The target was an archaeal protein containing a DUF4258 domain, and the binder was a helical miniprotein of 83 residues.

Target sequence: MEFVNKFNRNIRLTNERWKHITDTHPELQNLLNELGGALKEPEIVKNSVNNEDVVLFYRFYEHIYKGKYMCVVVKLNDELIITAYITDRIKRGEVVWKKN

Starting binder sequence: GIKELVERVEQRLKNSSKSRADESKFKKEDEELVKELEAAAAKSSASIRRKARRLKRLRKSGASLSIQLYAMAAVANALLEAQ

Modelled complex:
């Protein structure tokens, strides 16, 4: 599976990574469209403070638990989704892109 | 202008490939984009200047192409936001 992100890059989601994500975060099984939406139309994109190779894409969704963020974690060198999860919190890090 | 510079950075991200035949061509293009980003950042806020210094550091240290391109996007988007 591939998703086009905000920067027009094709980001891979392998079957192995999707199984790992849904095993670790079962609530994402029905949120694949929201995962793709966070890559394509994020509200904020940040580099991880601990790893220059890791970027986090955040998008807020009102229908997810009455308003939570989808966070999609991408490894840049592989252009691969390594994990995703629902969160109330946007982690600290260098802003790569921000909506408005 | 800034919008055209941002569009060039975005096109560069879209066109970045693993092809070795194109590396020297893109190396010169990347040097030009970085110079333009640095020049624009120098006239901007401290936050934007810090992003440009980070980009320069990543290039000097030999960070991967993907890492450098996202750092260029960070500078370009910050410049566009400040318009």
């Amino acid at each position: 599976m591939e998703f086009v992100n905000k920067f027009n890059r094709n980001i891979r989601l392998t079957n192995e990574r999707w199984k790992h994500i849904t095993d670790t975060h079962p609530e994402l099984q029905n949120l694949l469209n929201e995962l793709g939406g966070a890559l394509k139309e994020p509200e904020i994109v940040k580099n991880s403070v601990n790893n220059e190779d890791v970027v986090l894409f955040y998008r807020f969704y009102e229908h997810i638990y009455k308003g939570k963020y989808m966070c999609v974690v991408v490894k840049l060198n592989d252009e691969l989704i390594i994990t995703a999860y629902i969160t109330d919190r946007i982690k600290r890090g260098e802003v790569v892109w921000k909506k408005n | 202008g800034i919008k055209e510079l941002v569009e060039r950075v975005e096109q560069r991200l879209k066109n970045s490939s693993k092809s070795r035949a194109d590396e020297s061509k893109f190396k010169k293009e990347d040097e030009e984009l970085v110079k333009e980003l640095e020049a624009a950042a120098a006239k901007s806020s401290a936050s934007i200047r810090r992003k440009a210094r980070r980009l320069k550091r990543l290039r000097k240290s030999g960070a991967s192409l993907s890492i450098q391109l996202y750092a260029m996007a960070a500078v370009a988007n910050a410049l566009l936001e400040a318009q």

The site on the target was built largely from strands and offered nonpolar side chains, including F7, L76 and V96, among charged ones such as R9, E52 and E94. The binder faced it with helices 1, 3 and 4. All structures were modelled, and every statement about binding rests on prediction rather than measurement. Each design was made from the best one so far, termed the template, and compared with it.

## Design 1: K14V and I67L

The substitutions K14V and I67L were strongly disfavored by the calculation. In helix 4, I67 had rested against target E52, D53 and L76, whereas leucine only grazed the site, and neighbouring binder S66 lost its packing on L76. Position 14, in helix 1, made marginal contact before and after. Poorer packing around position 67 seemed the likelier cause, although the substitutions were not separated.

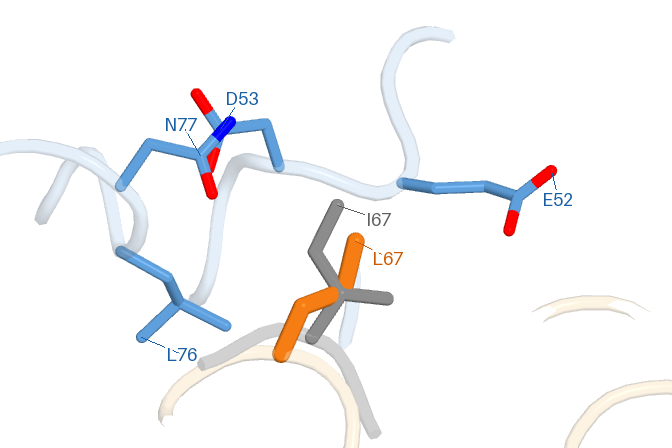
I67L is shown with the old side chain in gray, the new one in orange, and target E52, D53, L76 and N77 in blue. In every panel, a dashed line is a polar contact in that particular model; the text goes by what most predictions agree on, which may be fewer bonds.

## Design 2: R54V

R54V was predicted to be deleterious. From helix 3, arginine had formed a hydrogen bond to target N47 and a salt bridge with E52, while lying against E94. Valine, short and uncharged, touched target V96 instead. The binder shifted and lost contacts with target F7 and R9, suggesting that the arginine helped to position it.

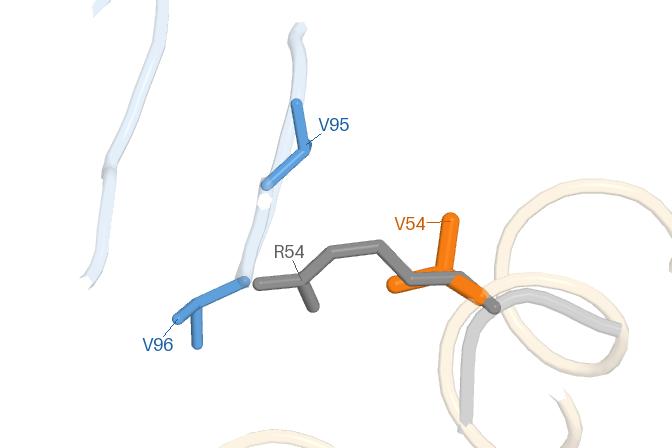
R54V is shown near target V95 and V96, with the old binder laid onto the new pose.

## Design 3: A74S

The calculation favored A74S, which entered the template. Alanine in helix 4 had packed against target V96, whereas serine formed hydrogen bonds to target E94 and the backbone of V95. The hydroxyl probably helped by reaching these polar groups with little added bulk.

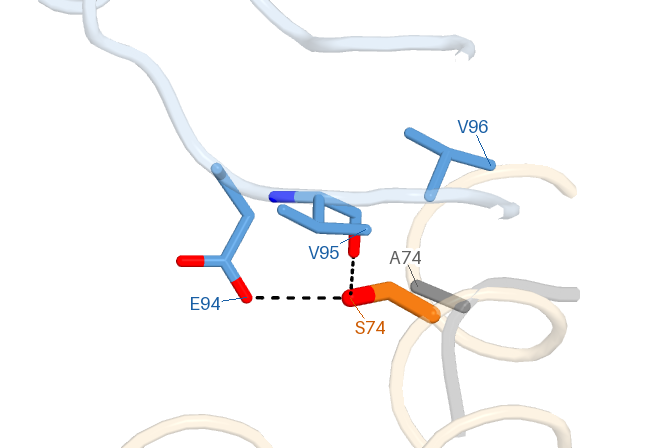
A74S is shown with target E94, V95 and V96.

## Design 4: S74H

S74H was far inferior by the score. Histidine lay against target V96 but made neither of the serine's hydrogen bonds, and binder N77 lost its bond to the V96 backbone. The ring may have been too large for close approach to this strand. A new salt bridge from binder R57 to target E52 did not compensate.

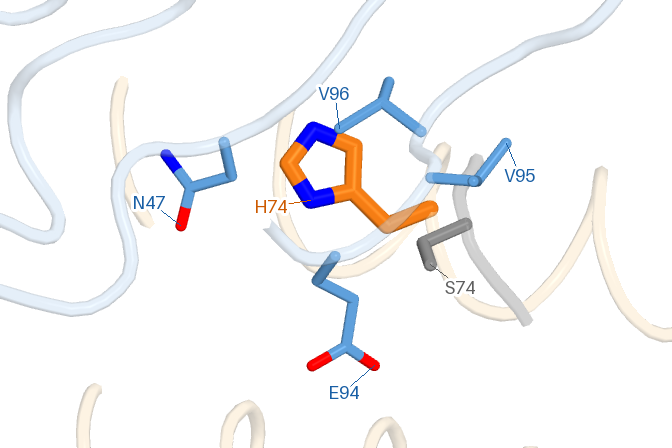
S74H is shown with target N47, E94, V95 and V96.

## Design 5: L58A

A strongly deleterious effect was predicted for L58A. Leucine in helix 3 had leaned on target E52, but alanine made no lasting contact. The salt bridge from binder R54 to E52 and the hydrogen bond from binder S74 to target E94 also disappeared, so the larger side chain appeared to support the surrounding interface.

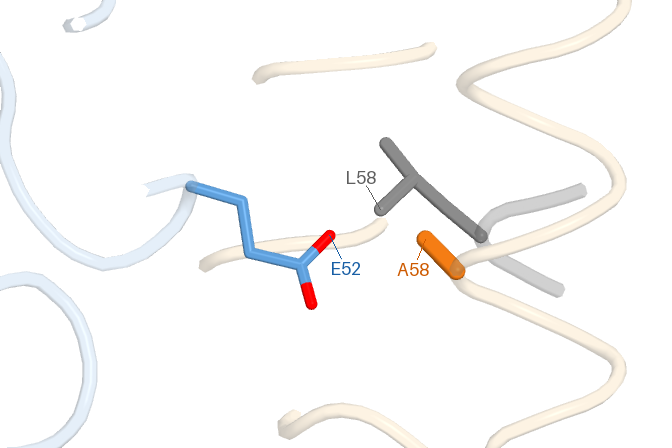
L58A is shown beside target E52.

## Design 6: A73R

A73R was heavily disfavored. Alanine in helix 4 had only brushed target F7 and V96. With arginine, the binder could not be placed reliably, leaving no contacts to interpret. A long, charged side chain was plausibly ill suited to that nonpolar patch.

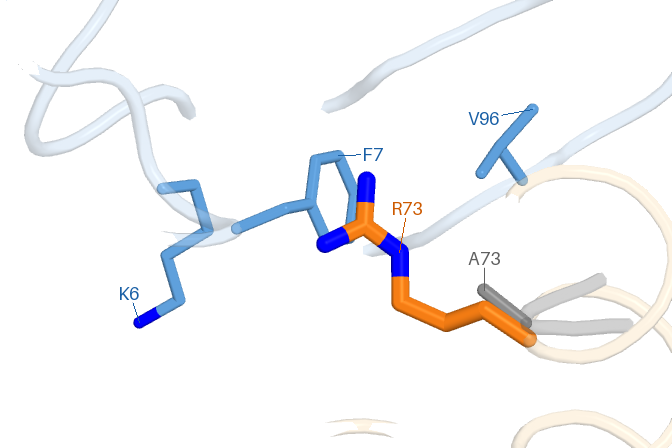
A73R is shown near target K6, F7 and V96, with the variant laid onto the earlier design's pose.

## Design 7: S74R and N77S

Together, S74R and N77S in helix 4 were much inferior by the score. R74 gave up the serine's hydrogen bonds and bonded to target N47, while binder R54 lost its own bond to that residue. S77 retained the bond to the target V96 backbone but lay against V95 instead of W97. The two arginines may have competed, though neither substitution was tested alone.

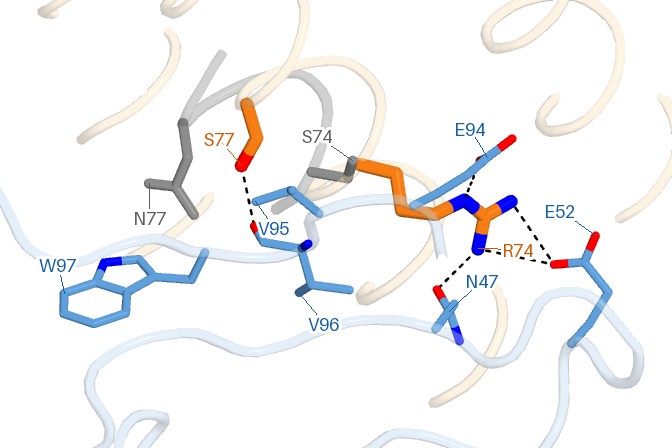
S74R and N77S are shown with target N47, E52, E94, V95, V96 and W97.

## Design 8: A73L

A73L was predicted to be beneficial and was carried forward. Leucine packed against target F7 and V96, which alanine had scarcely reached, and probably filled a hydrophobic gap. Elsewhere, binder K14 gained a backbone hydrogen bond to target R9, while binder K51 lost its bond to the target V95 backbone.

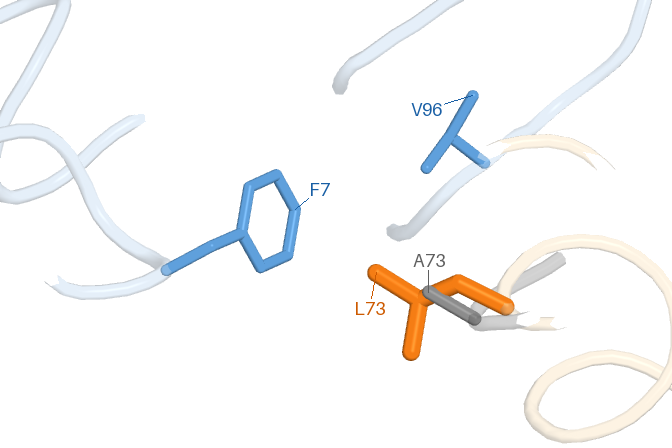
A73L is shown with target F7 and V96.

## Design 9: D22R and E38I

The combination of D22R and E38I was predicted to be neutral, and the template was kept. Neither position 22, in a loop, nor position 38, in helix 2, engaged the target consistently before or after, which probably explained the tolerance.

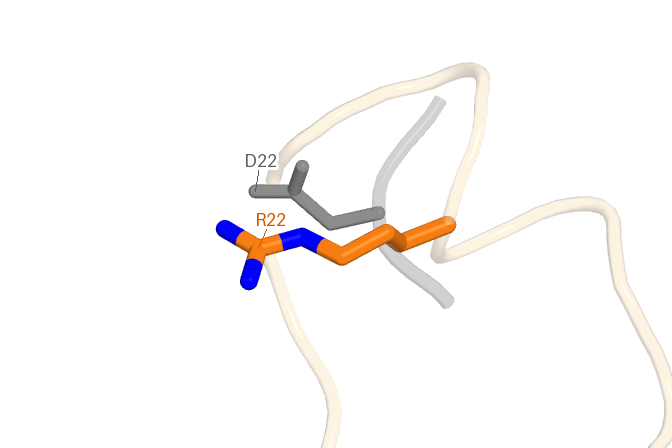
D22R is shown with no target residue close enough to be drawn.

## Design 10: K51R

The calculation strongly disfavored K51R. Lysine in helix 3 had formed a salt bridge with target E94. Arginine still lay against E94 but exchanged that bridge for a hydrogen bond to the V95 backbone, and binder R54 lost contacts with target N47 and E94. Side-chain geometry therefore seemed to matter as well as charge.

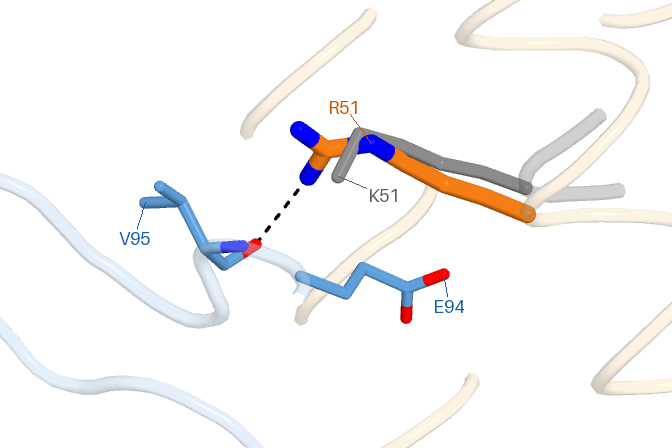
K51R is shown with target E94 and V95.

## Design 11: E81D

E81D left the score essentially unchanged and was not retained. Glutamate near the end of helix 4 had formed a salt bridge with target K98, whereas the shorter aspartate only skimmed K98 and N100. This peripheral bridge apparently contributed little.

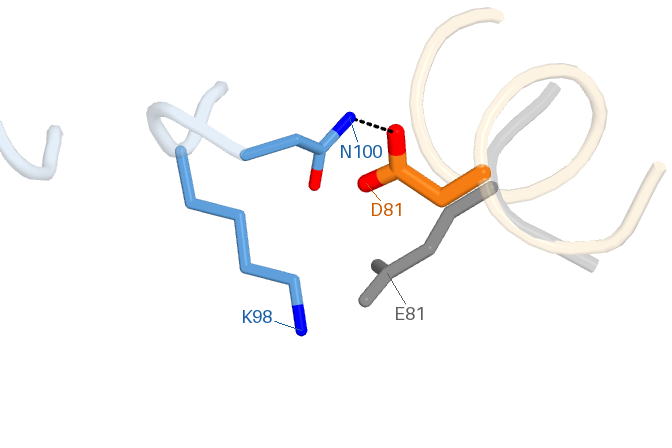
E81D is shown with target K98 and N100.

## Design 12: K51E and S74L

The design carrying K51E and S74L was inferior by the score. Position 51 lost its salt bridge with target E94, and position 74 its bond to the V95 backbone. The binder adopted a different pose, with E51 bonded to target W97 and L74 against target F7 and W97. Repulsion from E94, added bulk at position 74, or both could have been responsible.

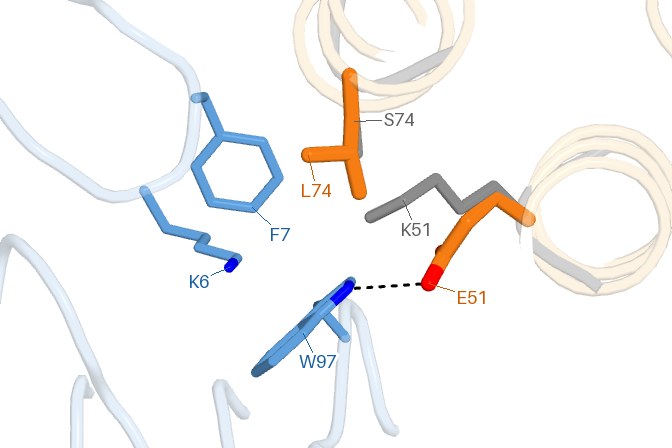
S74L and K51E are shown near target K6, F7 and W97, with the old binder laid onto the new pose.

## Design 13: S16Q and S66I

S16Q and S66I were jointly favored by the calculation, and both entered the template. In the loop after helix 1, Q16 kept the backbone hydrogen bond to target R9 but lost the serine's side-chain bond. In helix 4, I66 remained against target L76, which binder I67 now also contacted. Better nonpolar coverage of L76 was a plausible explanation, but the gain could not be assigned to either substitution.

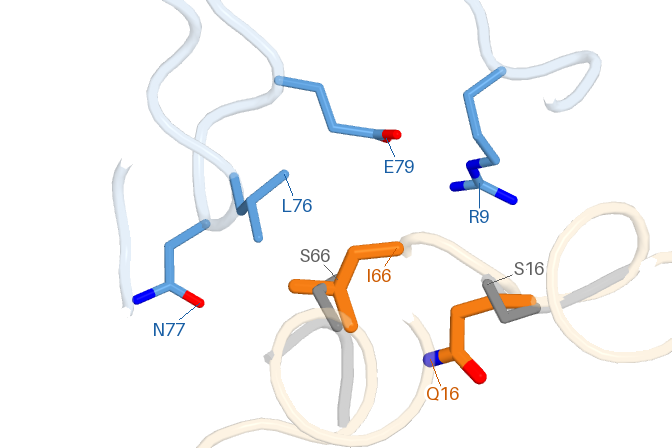
S66I and S16Q are shown with target R9, L76, N77 and E79.

## Design 14: K51R and I66V

Pairing K51R with I66V was predicted to be deleterious. Valine preserved the contact with target L76. Position 51 again lost its salt bridge with target E94, and binder R54 paired with E94 but released target N47. The resemblance to design 10 implicated K51R, leaving the effect of valine uncertain.

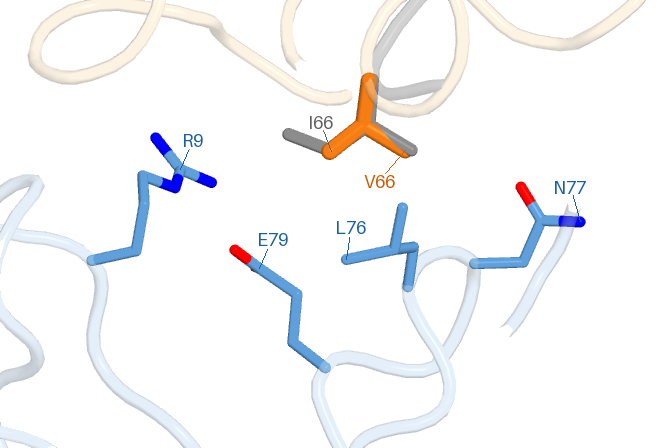
I66V is shown with target R9, L76, N77 and E79.

## Design 15: K14H and Q16R

K14H with Q16R was disfavored. Histidine kept the lysine's packing against target N8 but lacked its backbone hydrogen bond to R9. Binder R16 also lost a backbone bond to R9 and brought a positive charge close to it. Both the lost bonds and repulsion may have contributed.

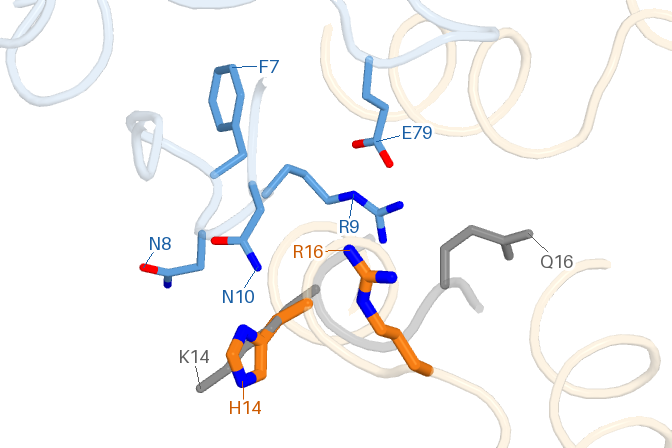
K14H and Q16R are shown with target F7, N8, R9, N10 and E79.

## Design 16: I66L

By the score, I66L was comparable to the template, which kept isoleucine. Leucine rested on target E79 instead of L76, suggesting that one packing contact could replace the other.

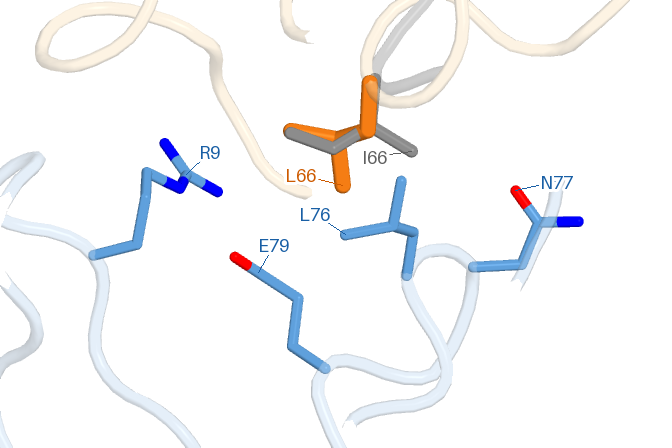
I66L is shown with target R9, L76, N77 and E79.

## Design 17: K14A

K14A was predicted to be neutral and was not adopted. Alanine lost the packing against target N8 but preserved the backbone hydrogen bond to R9, so the lysine side chain appeared dispensable.

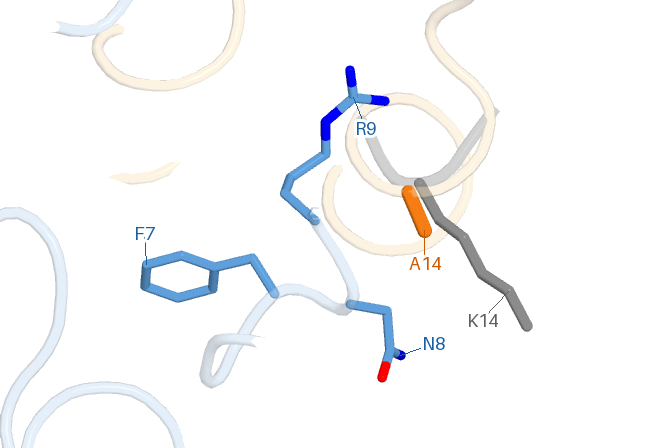
K14A is shown with target F7, N8 and R9.

## Design 18: L58M

The calculation was indifferent to L58M, and leucine was kept. Methionine likewise lay against target E52, although binder R54 lost its salt bridge to that residue. Set beside L58A, this suggested that bulk at position 58 mattered more than the bridge.

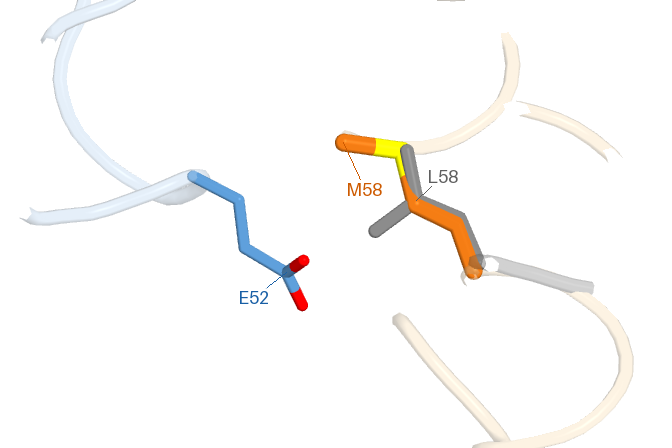
L58M is shown beside target E52.

## The final design and the preferences of the site

Design 13 was the best overall, carrying S16Q, S66I, A73L and A74S. It was far superior to the starting binder by the score, and its interface was predicted with confidence.

Final binder sequence: GIKELVERVEQRLKNQSKSRADESKFKKEDEELVKELEAAAAKSSASIRRKARRLKRLRKSGASLIIQLYAMLSVANALLEAQ

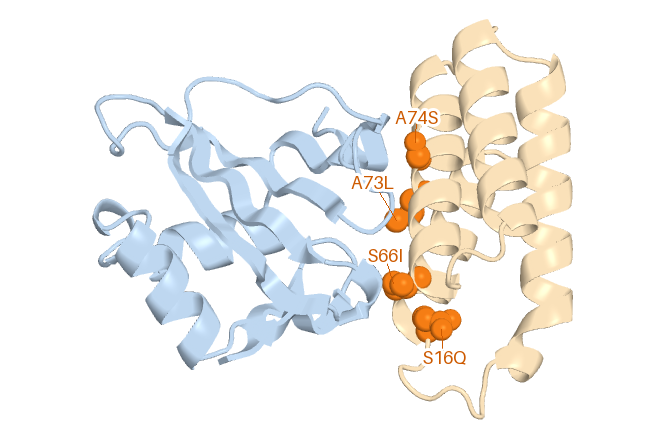
The final complex is shown with the target in pale blue, the binder in pale orange, and side chains that differ from the start as orange spheres.

Along binder helix 4, the predictions favored leucine at position 73 against target F7 and V96, and a small hydrogen-bonding serine at 74 beside target E94 and V95. The favored designs covered target L76 with I67 and Y70, and either isoleucine or leucine served at 66. In helix 3, they favored lysine at 51 for target E94, arginine at 54 for target N47 and the nearby glutamates, and leucine or methionine at 58 against target E52. Binder positions 13, 14 and 16 held target R9 through backbone hydrogen bonds.

The calculation disfavored arginine at binder positions 51 and 73, histidine at 74, and short side chains at 54 and 58. Paired substitutions argued less directly against other large residues at 74, an acid at 51, leucine at 67 and a positive charge at 16.